Target, the W2 domain-containing protein of Acrobeloides nanus: MDNVAKNVFASFLALPPVEKGLSGFKKLCKEWTLIWTNYYKPPQSQTQMLHAIEERAAEISSFQKIVPNIIHFLFNDVDVLNEDVILDWYDNLPEDSPLKELVKPVIEWLREDSDDEDSDEEDSDKEN

Starting binder, a nanobody (VHH): QVQLVESGGGVVQAGGSLRLSCAASGSTSTIRSMAWYRQAPGNVRRLVAAINRSGTETNYEDSVRGRFTISRDNAENTVSLQMNSLKPEDTAIYYCNVGPFDSLRVFEDDSWGQGTQVTVSS

In silico complex, binder last:
């Protein structure tokens, strides 16, 4: 099985700035923009990226806690993860995975944005 | 990006009260949940209290439950922390934070203000 995208992202997650937390991850992730653009467009590569995240979260509890923010950043700011890839990954998580409950707010957030047919301003609670 | 400015800290005797306030500006339409954290010297920053988008659900660290009250004003994009019955162990720098999800658990943004110092003397 070809695991190149998974192994590359796993190595990226092991770099020292990521160990400092979310801000280190974001800074380093932006520095690697050409890697994401050139090698992670295929859905299979994006799924491998999510698998690398899943495996590191199982090993390191401090990383697990920021997984929702990492997925949000990769989708919303980096634009490397597609919505359908994230949703499919989530649906295939084991029901006893700690990620299932932890990332559920991200999934709900994604579905709010895609529910345009029945939604209006009330589904996106505006702050006034 | 959201900018956060904390205020209301100070020096107070044990048993006293303070009210902290935090104003959010910038991309405030992205804000769903809000929270207060604190960091005592030599310790990591820890969650103190959280509040959901509508203000209907809250969560508190066990040591402050019953003494602290989190509230928010969505029209002004502010979150407040009413701190009563203050103890010396409440001495810390207090920071607010926000999150893009309507969750009492997921808050860690990489954007922190300078915080506001609370010092409780015995």
């Amino acid at each position: 099985m070809d695991n190149v995208a998974k192994n590359v992202f796993a190595s990226f997650l092991a770099l020292p700035p990521v160990e400092k937390g979310l801000s280190g991850f974001k800074k380093l992730c932006k520095e690697w923009t050409l890697i994401w653009t050139n090698y992670y467009k295929p859905p299979q590569s994006q799924t491998q990226m999510l698998h690398a995240i899943e495996e590191r979260a199982a090993e390191i509890s401090s990383f697990q806690k920021i997984v929702p923010n990492i997925i949000h950043f990769l989708f919303n700011d980096v634009d490397v993860l597609n919505e359908d890839v994230i949703l499919d990954w989530y649906d295939n998580l084991p029901e006893d995975s700690p990620l299932k409950e932890l990332v559920k707010p991200v999934i709900e957030w994604l579905r709010e944005d895609s529910d345009d047919e029945d939604s209006d301003e009330e589904d996106s609670d505006k702050e006034n | 990006q959201v900018q956060l400015v904390e205020s209301g800290g100070g020096v107070v005797q044990a048993g006293g009260s303070l009210r902290l306030s935090c104003a959010a500006s910038g991309s405030t339409s992205t804000i769903r949940s809000m929270a207060w954290y604190r960091q005592a010297p030599g310790n990591v920053r820890r969650l103190v209290a959280a509040i959901n988008r509508s203000g209907t659900e809250t969560n508190y660290e066990d040591s402050v439950r019953g003494r602290f009250t989190i509230s928010r004003d969505n029209a002004e994009n502010t979150v407040s922390l009413q701190m009563n019955s203050l103890k010396p162990e409440d001495t810390a720098i207090y920071y607010c934070n926000v999150g893009p999800f309507d969750s009492l658990r997921v808050f860690e943004d990489d954007s922190w203000g300078q915080g506001t110092q609370v010092t409780v003397s015995s």

The site is largely helical. At the start, binder Phe101 in CDR3 lies against a patch formed by target Pro68, His72, Pro105, Val106 and Trp109, while binder Pro100, Ser103 and Val106 touch parts of the same patch. Binder Asp110 contacts target Ser23 and forms a salt bridge with Lys26, and Arg53 in CDR2 pairs with target Glu112. Numbering is sequential along each chain rather than by an antibody scheme. All structures are computed, and every statement about binding is a prediction from the modeled interface, not a measurement.

Variant 1 is Thr30Ser + Phe101Leu. Thr30 in CDR1 has no stable target contact, whereas Phe101 occupies the central patch. The variant is predicted to bind better and becomes the best design so far. Leucine covers the same patch in a shifted pose. Binder Val106 gains contact with target Asn69, binder Asp109 hydrogen-bonds to the backbone of target Leu22 and Ser23, and the Arg53 salt bridge is lost. The new contacts may outweigh that loss, but neither mutation can be credited alone.

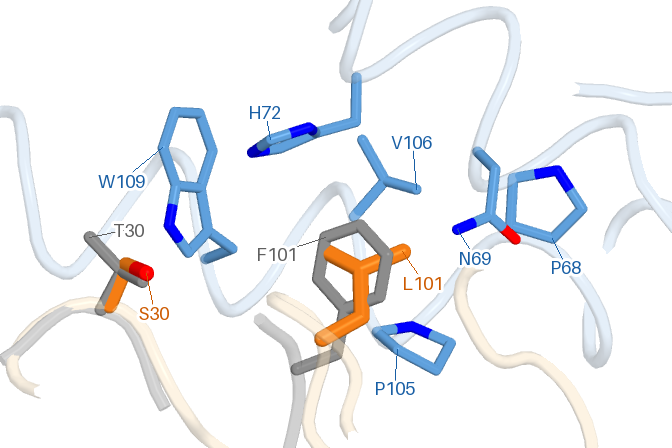
Phe101Leu + Thr30Ser, with old side chains gray, new ones orange, and target Pro68, Asn69, His72, Pro105, Val106 and Trp109 blue. Throughout, dashed lines are the polar contacts of just the one model drawn; some don't hold up in repeat predictions, and the text doesn't count them.

Variant 2 applies Thr28Leu + Pro100Asn + Leu101Phe + Glu108Pro to that design. Thr28 in CDR1 makes no lasting contact. In CDR3, Pro100 touches target His72, Leu101 covers the patch, and Glu108 bonds to target Lys26 and Asn69. Predicted binding improves, and all four mutations are carried forward. Asn100 and Phe101 keep their predecessors' contacts, while Pro108 only grazes target Asn69. Binder Arg53 regains its salt bridge and the backbone of binder Phe107 hydrogen-bonds to target Asn69, although binder Val106 loses Asn69 and binder Asp109 loses Ser23. Relocating a proline may reshape the loop favorably.

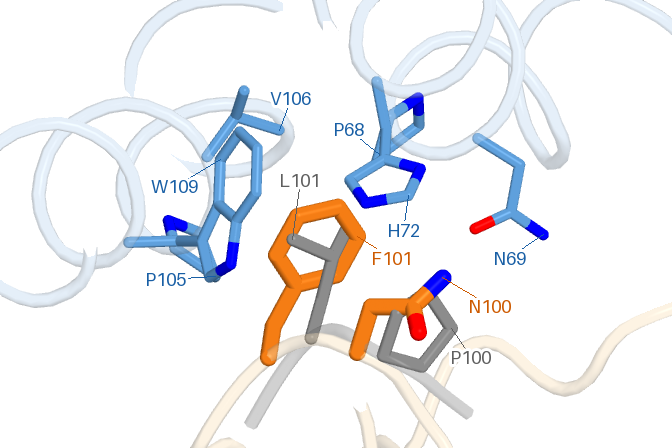
Leu101Phe + Pro100Asn beside target Pro68, Asn69, His72, Pro105, Val106 and Trp109.

Variant 3 carries Asp102Asn + Arg105His in CDR3, where Asp102 has no regular partner and Arg105 only brushes target Leu102. It is predicted to bind far worse than variant 2. The pose moves, and neither new residue holds a target contact. Two charges are removed, but the direct contacts do not explain so large a loss.

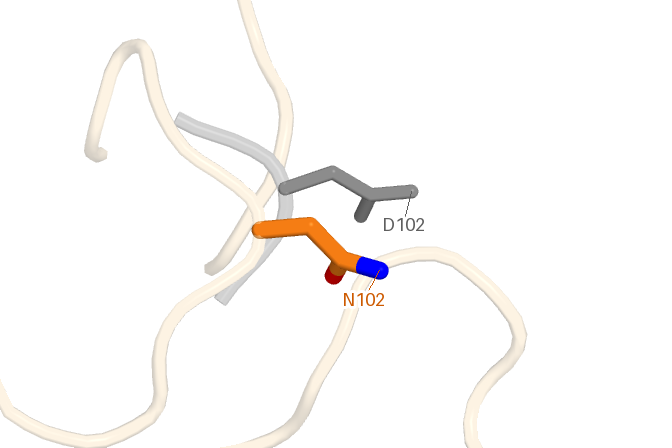
Asp102Asn, with no target residue near enough to be drawn.

Variant 4 combines Ser33Ala + Arg105His. Ser33 in CDR1 has no stable contact, and Arg105 lies at the edge of target Leu102. Predicted binding is much worse, and the binder cannot be placed reliably. Suspicion falls on Arg105His, the mutation shared with variant 3.

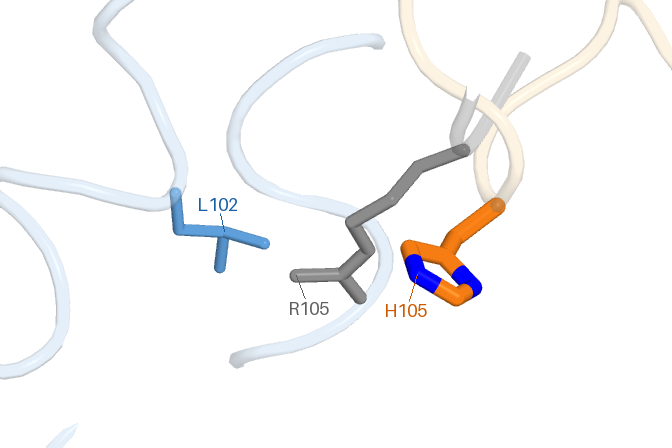
Arg105His beside target Leu102.

Variant 5 is Arg32Tyr + Phe101Trp + Arg105Ser + Asp110Val. Arg32 in CDR1 forms salt bridges with target Glu112 and Asp113, Phe101 fills the patch, Arg105 grazes target Leu102, and Asp110 hydrogen-bonds to the backbone of target Leu22 and Ser23. This combination is predicted to bind far worse, and no dependable pose emerges. Tyrosine cannot keep the salt bridges, a valine side chain cannot accept hydrogen bonds, and tryptophan may crowd the patch, so there are several possible causes besides the loss of Arg105.

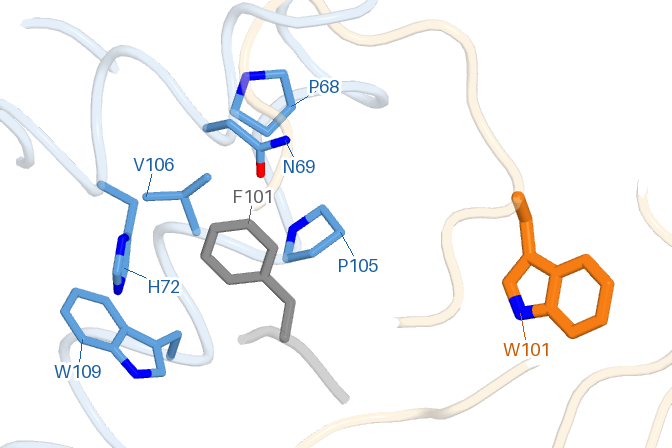
Phe101Trp laid onto the earlier design's pose, with target Pro68, Asn69, His72, Pro105, Val106 and Trp109.

In variant 6, Ser54Thr + Arg105His alters a CDR2 serine with no steady partner and the arginine near target Leu102. Binding is again predicted to be far worse, with the pose uncertain. Serine to threonine is a conservative change, making Arg105His the likelier cause.

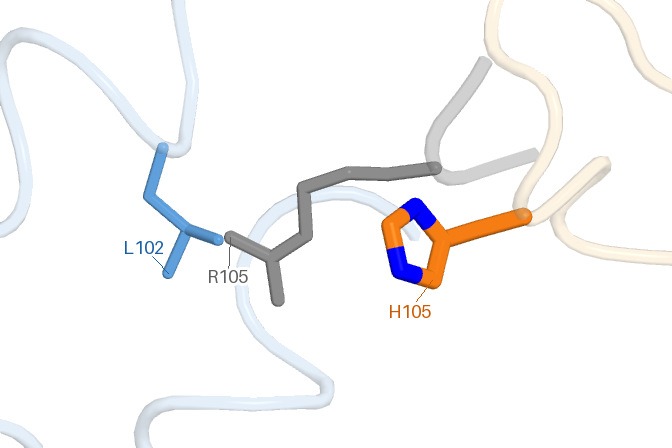
Binder mutation Arg105His and target Leu102.

Variant 7 introduces Arg53Ser + Asn100His + Ser103Asn + Phe107Met. The first three old residues contact target Glu112, His72 and Pro105, respectively. Phe107 rests on target Pro68, Leu102 and Pro105, with its backbone bonded to Asn69. The prediction is for much worse binding, and the complex has no trustworthy model. Losing a salt bridge and trading a flat ring for a flexible chain could both contribute.

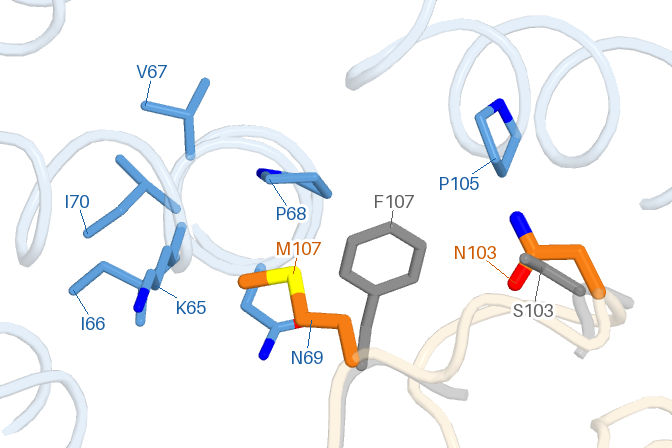
Phe107Met + Ser103Asn laid onto the earlier design's pose, with target Lys65 through Ile70 and Pro105.

Variant 8, Arg105His + Ser111Glu, replaces the arginine that skims target Leu102 and a CDR3 serine without a stable contact. It is predicted to bind far worse and yields no reliable pose. The recurring histidine substitution is the more plausible explanation.

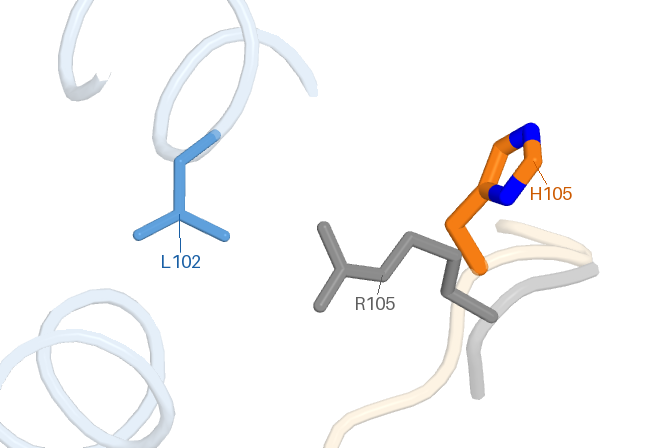
Arg105His laid onto the earlier design's pose, near target Leu102.

Variant 9 pairs Leu28Val + Arg105His. Leu28 has no lasting target contact, and Arg105 has only its light one with target Leu102. Predicted binding falls sharply, leaving variant 2 the best design so far. The pose is again unresolved. Similar losses alongside different mutations suggest that Arg105 matters, perhaps through its charge or by supporting the loop's shape, although its contacts do not show how.

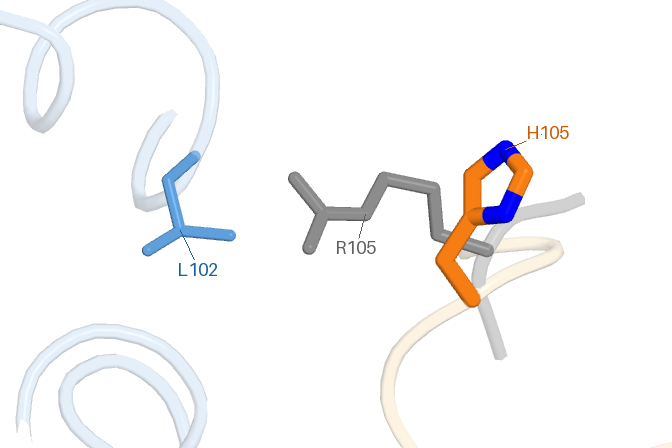
Arg105His shown with target Leu102.

Variant 10 is Asn100Asp + Pro108Gly, at positions that rest on target His72 and graze Asn69, respectively. It is predicted to bind worse and is not kept. In a shifted pose, Asp100 forms a salt bridge with target Lys26 and a hydrogen bond to Asn69, and Gly108 brushes target Leu22 and Asn69. Binder Arg105 and Val106 reach target Pro105, but binder Ser103 leaves it, Phe101 loses target Pro68, and Arg53 loses target Glu112. The new polar bonds and a more flexible backbone may draw the loop away from a better fit.

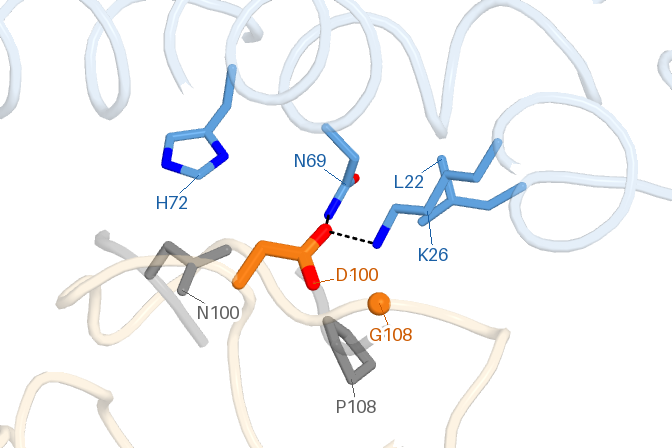
Asn100Asp + Pro108Gly with target Leu22, Lys26, Asn69 and His72.

Variant 11, Ser33Ala + Ser111Glu, changes two serines that lack stable target contacts. It is predicted to bind better and replaces variant 2 as the best design so far. Ala33 still has no partner and Glu111 only skims target Ser23, so contacts hardly explain the gain, though added negative charge may suit the nearby target lysines. Both mutations appeared earlier with Arg105His, which further implicates that substitution in the losses.

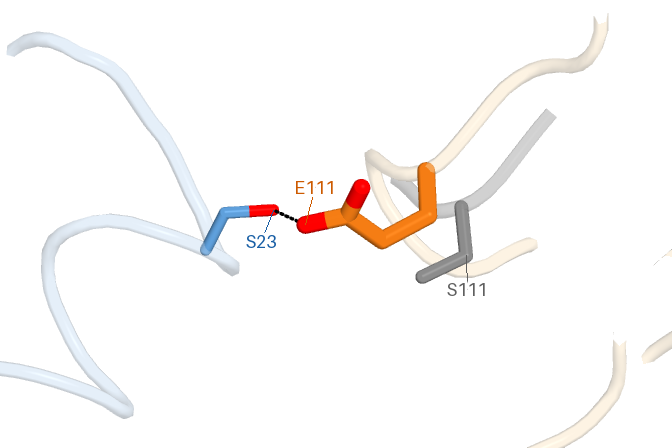
Ser111Glu beside target Ser23.

Variant 12 adds Ser29Phe + Asn100Pro + Ser103Asp + Arg105Glu. Ser29 in CDR1 has no regular contact, Asn100 and Ser103 lie against target His72 and Pro105, and Arg105 grazes target Leu102. Far worse binding is predicted, with no credible pose. Reversing the charge at binder position 105 and placing an acid against the nonpolar patch are plausible causes.

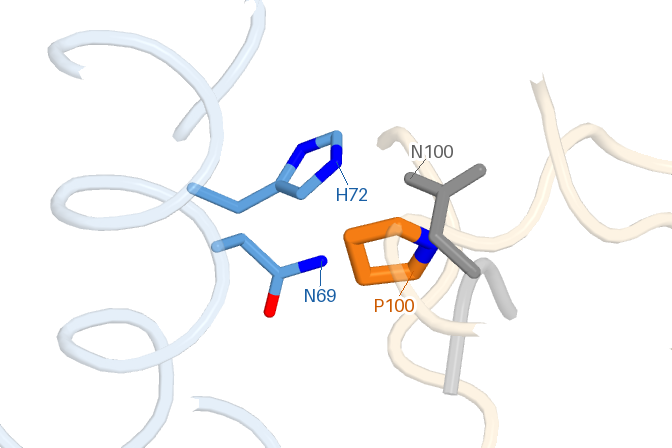
Asn100Pro with target Asn69 and His72.

Variant 13 carries Asn100His + Phe101Ile + Phe107Leu + Asp110Trp. Asn100 touches target His72, Phe101 covers the patch, Phe107 contacts target Pro68, Asn69 and Leu102, and Asp110 holds the backbone of target Leu22 and Ser23. The variant is predicted to bind much worse and cannot be positioned with confidence. Both phenylalanines give way to smaller side chains and a bulky ring replaces the carboxylate, probably disturbing packing and hydrogen bonding together.

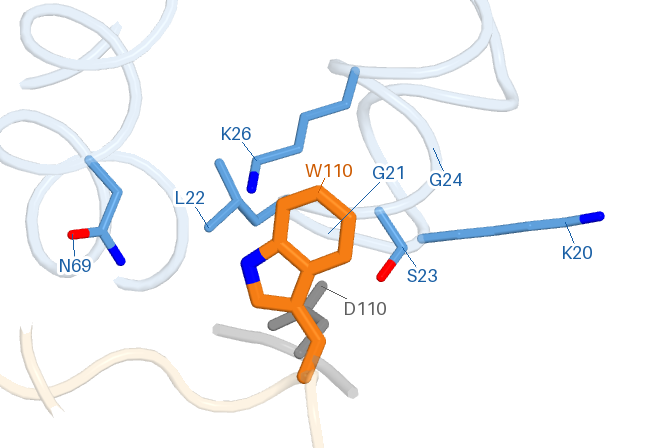
Asp110Trp laid onto the earlier design's pose, with target Lys20 through Gly24, Lys26 and Asn69.

Variant 14 is Arg32Ile + Phe101Tyr + Ser103Pro + Asp109Glu. Arg32 and Asp109 form salt bridges with target Glu112 and Lys26, Phe101 sits on the patch, and Ser103 touches target Pro105. Predicted binding is far worse, and the pose remains undetermined. Isoleucine cannot form a salt bridge, the tyrosine hydroxyl may fit the patch poorly, and proline may strain the loop, but these effects cannot be separated.

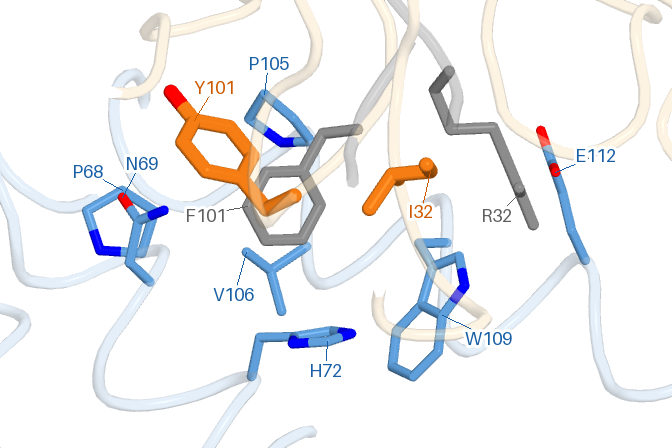
Phe101Tyr + Arg32Ile with target Pro68, Asn69, His72, Pro105, Val106, Trp109 and Glu112.

Variant 15, Leu28Thr + Asn100Pro + Pro108Glu + Glu111Ser, restores four starting residues. Leu28 has no stable contact, Asn100 rests on target His72, the Pro108 backbone now hydrogen-bonds to target Asn69, and Glu111 brushes target Ser23. It is predicted to bind far worse than variant 11. As the pose shifts, Pro100 keeps His72, Glu108 pairs with target Lys26 and Phe101 gains Asn69, while Thr28 and Ser111 have no partners. Binder Phe107 loses target Pro68, Asn69 and Leu102, which likely costs more than the salt bridge returns.

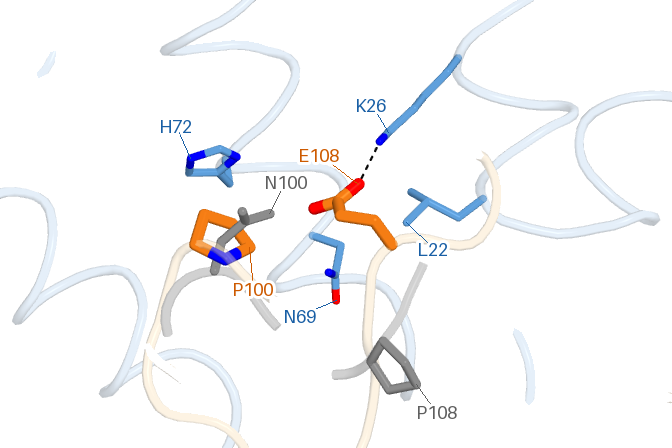
Asn100Pro + Pro108Glu with target Leu22, Lys26, Asn69 and His72.

Variant 16, Leu28Val + Asn100Pro + Pro108Glu + Glu111Ser, replaces the same residues, of which the latter three touch target His72, Asn69 and Ser23. Much worse binding is predicted here too. The pose moves, Pro100 retains His72, Glu108 merely grazes target Leu22 and Asn69, and Val28 and Ser111 make no lasting contact. Binder Phe107 again leaves target Pro68 and Leu102, and binder Asp109 loses Lys26. The shared CDR3 reversions probably unseat Phe107, whichever of the two residues occupies position 28.

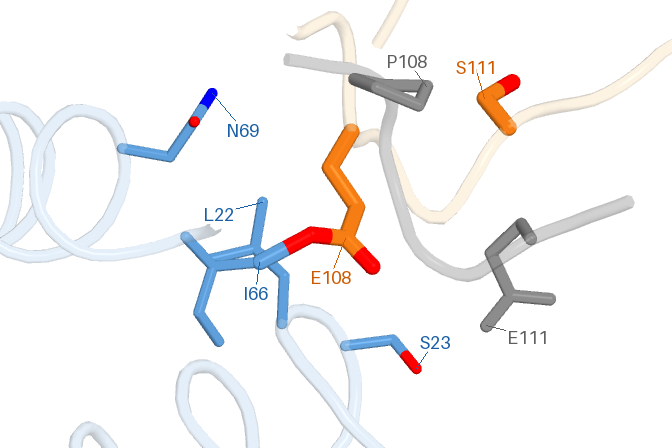
Pro108Glu + Glu111Ser with target Leu22, Ser23, Ile66 and Asn69.

The best design overall is variant 11: QVQLVESGGGVVQAGGSLRLSCAASGSLSSIRAMAWYRQAPGNVRRLVAAINRSGTETNYEDSVRGRFTISRDNAENTVSLQMNSLKPEDTAIYYCNVGNFDSLRVFPDDEWGQGTQVTVSS

It differs from the start by Thr28Leu + Thr30Ser + Ser33Ala + Pro100Asn + Glu108Pro + Ser111Glu. It is predicted to bind far better than the starting nanobody, and its interface is modeled with confidence.

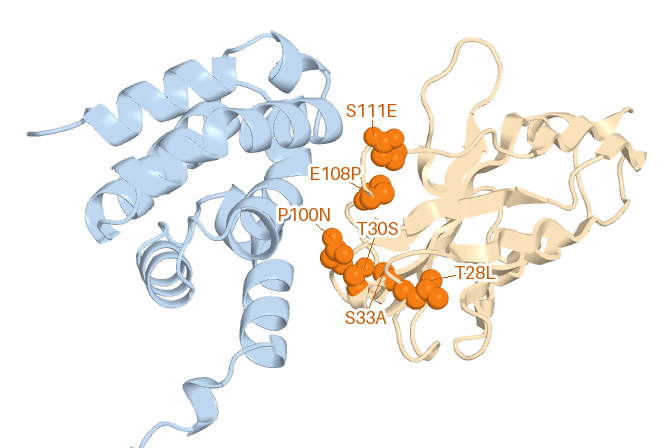
The whole final complex, with the target pale blue, the binder pale orange and side chains that differ from the start as orange spheres.

The predictions favor a binder whose CDR3 presents a hydrophobic core flanked by polar anchors. Binder Phe101 covers target Pro68, His72, Pro105, Val106 and Trp109, a patch that leucine can also fill, and binder Phe107 extends the core over target Pro68 and Leu102. The small polar binder residues Asn100 and Ser103 line its edge. On one flank, acidic side chains at binder positions 109 and 110 engage target Lys26 and the Leu22–Ser23 backbone, and on the other, binder Arg32 pairs with target Glu112. Asn100 and Pro108 accompany the preferred loop shape, in which the backbone at binder positions 107 and 108 hydrogen-bonds to target Asn69.

The predictions also favor keeping binder Arg105 despite its slight contact, since every variant replacing it fares far worse. They argue against changing several anchoring side chains at once, and against gaining a salt bridge at the expense of packing by Phe101 or Phe107. Because all mutations come in combinations, these preferences for individual positions remain inferences.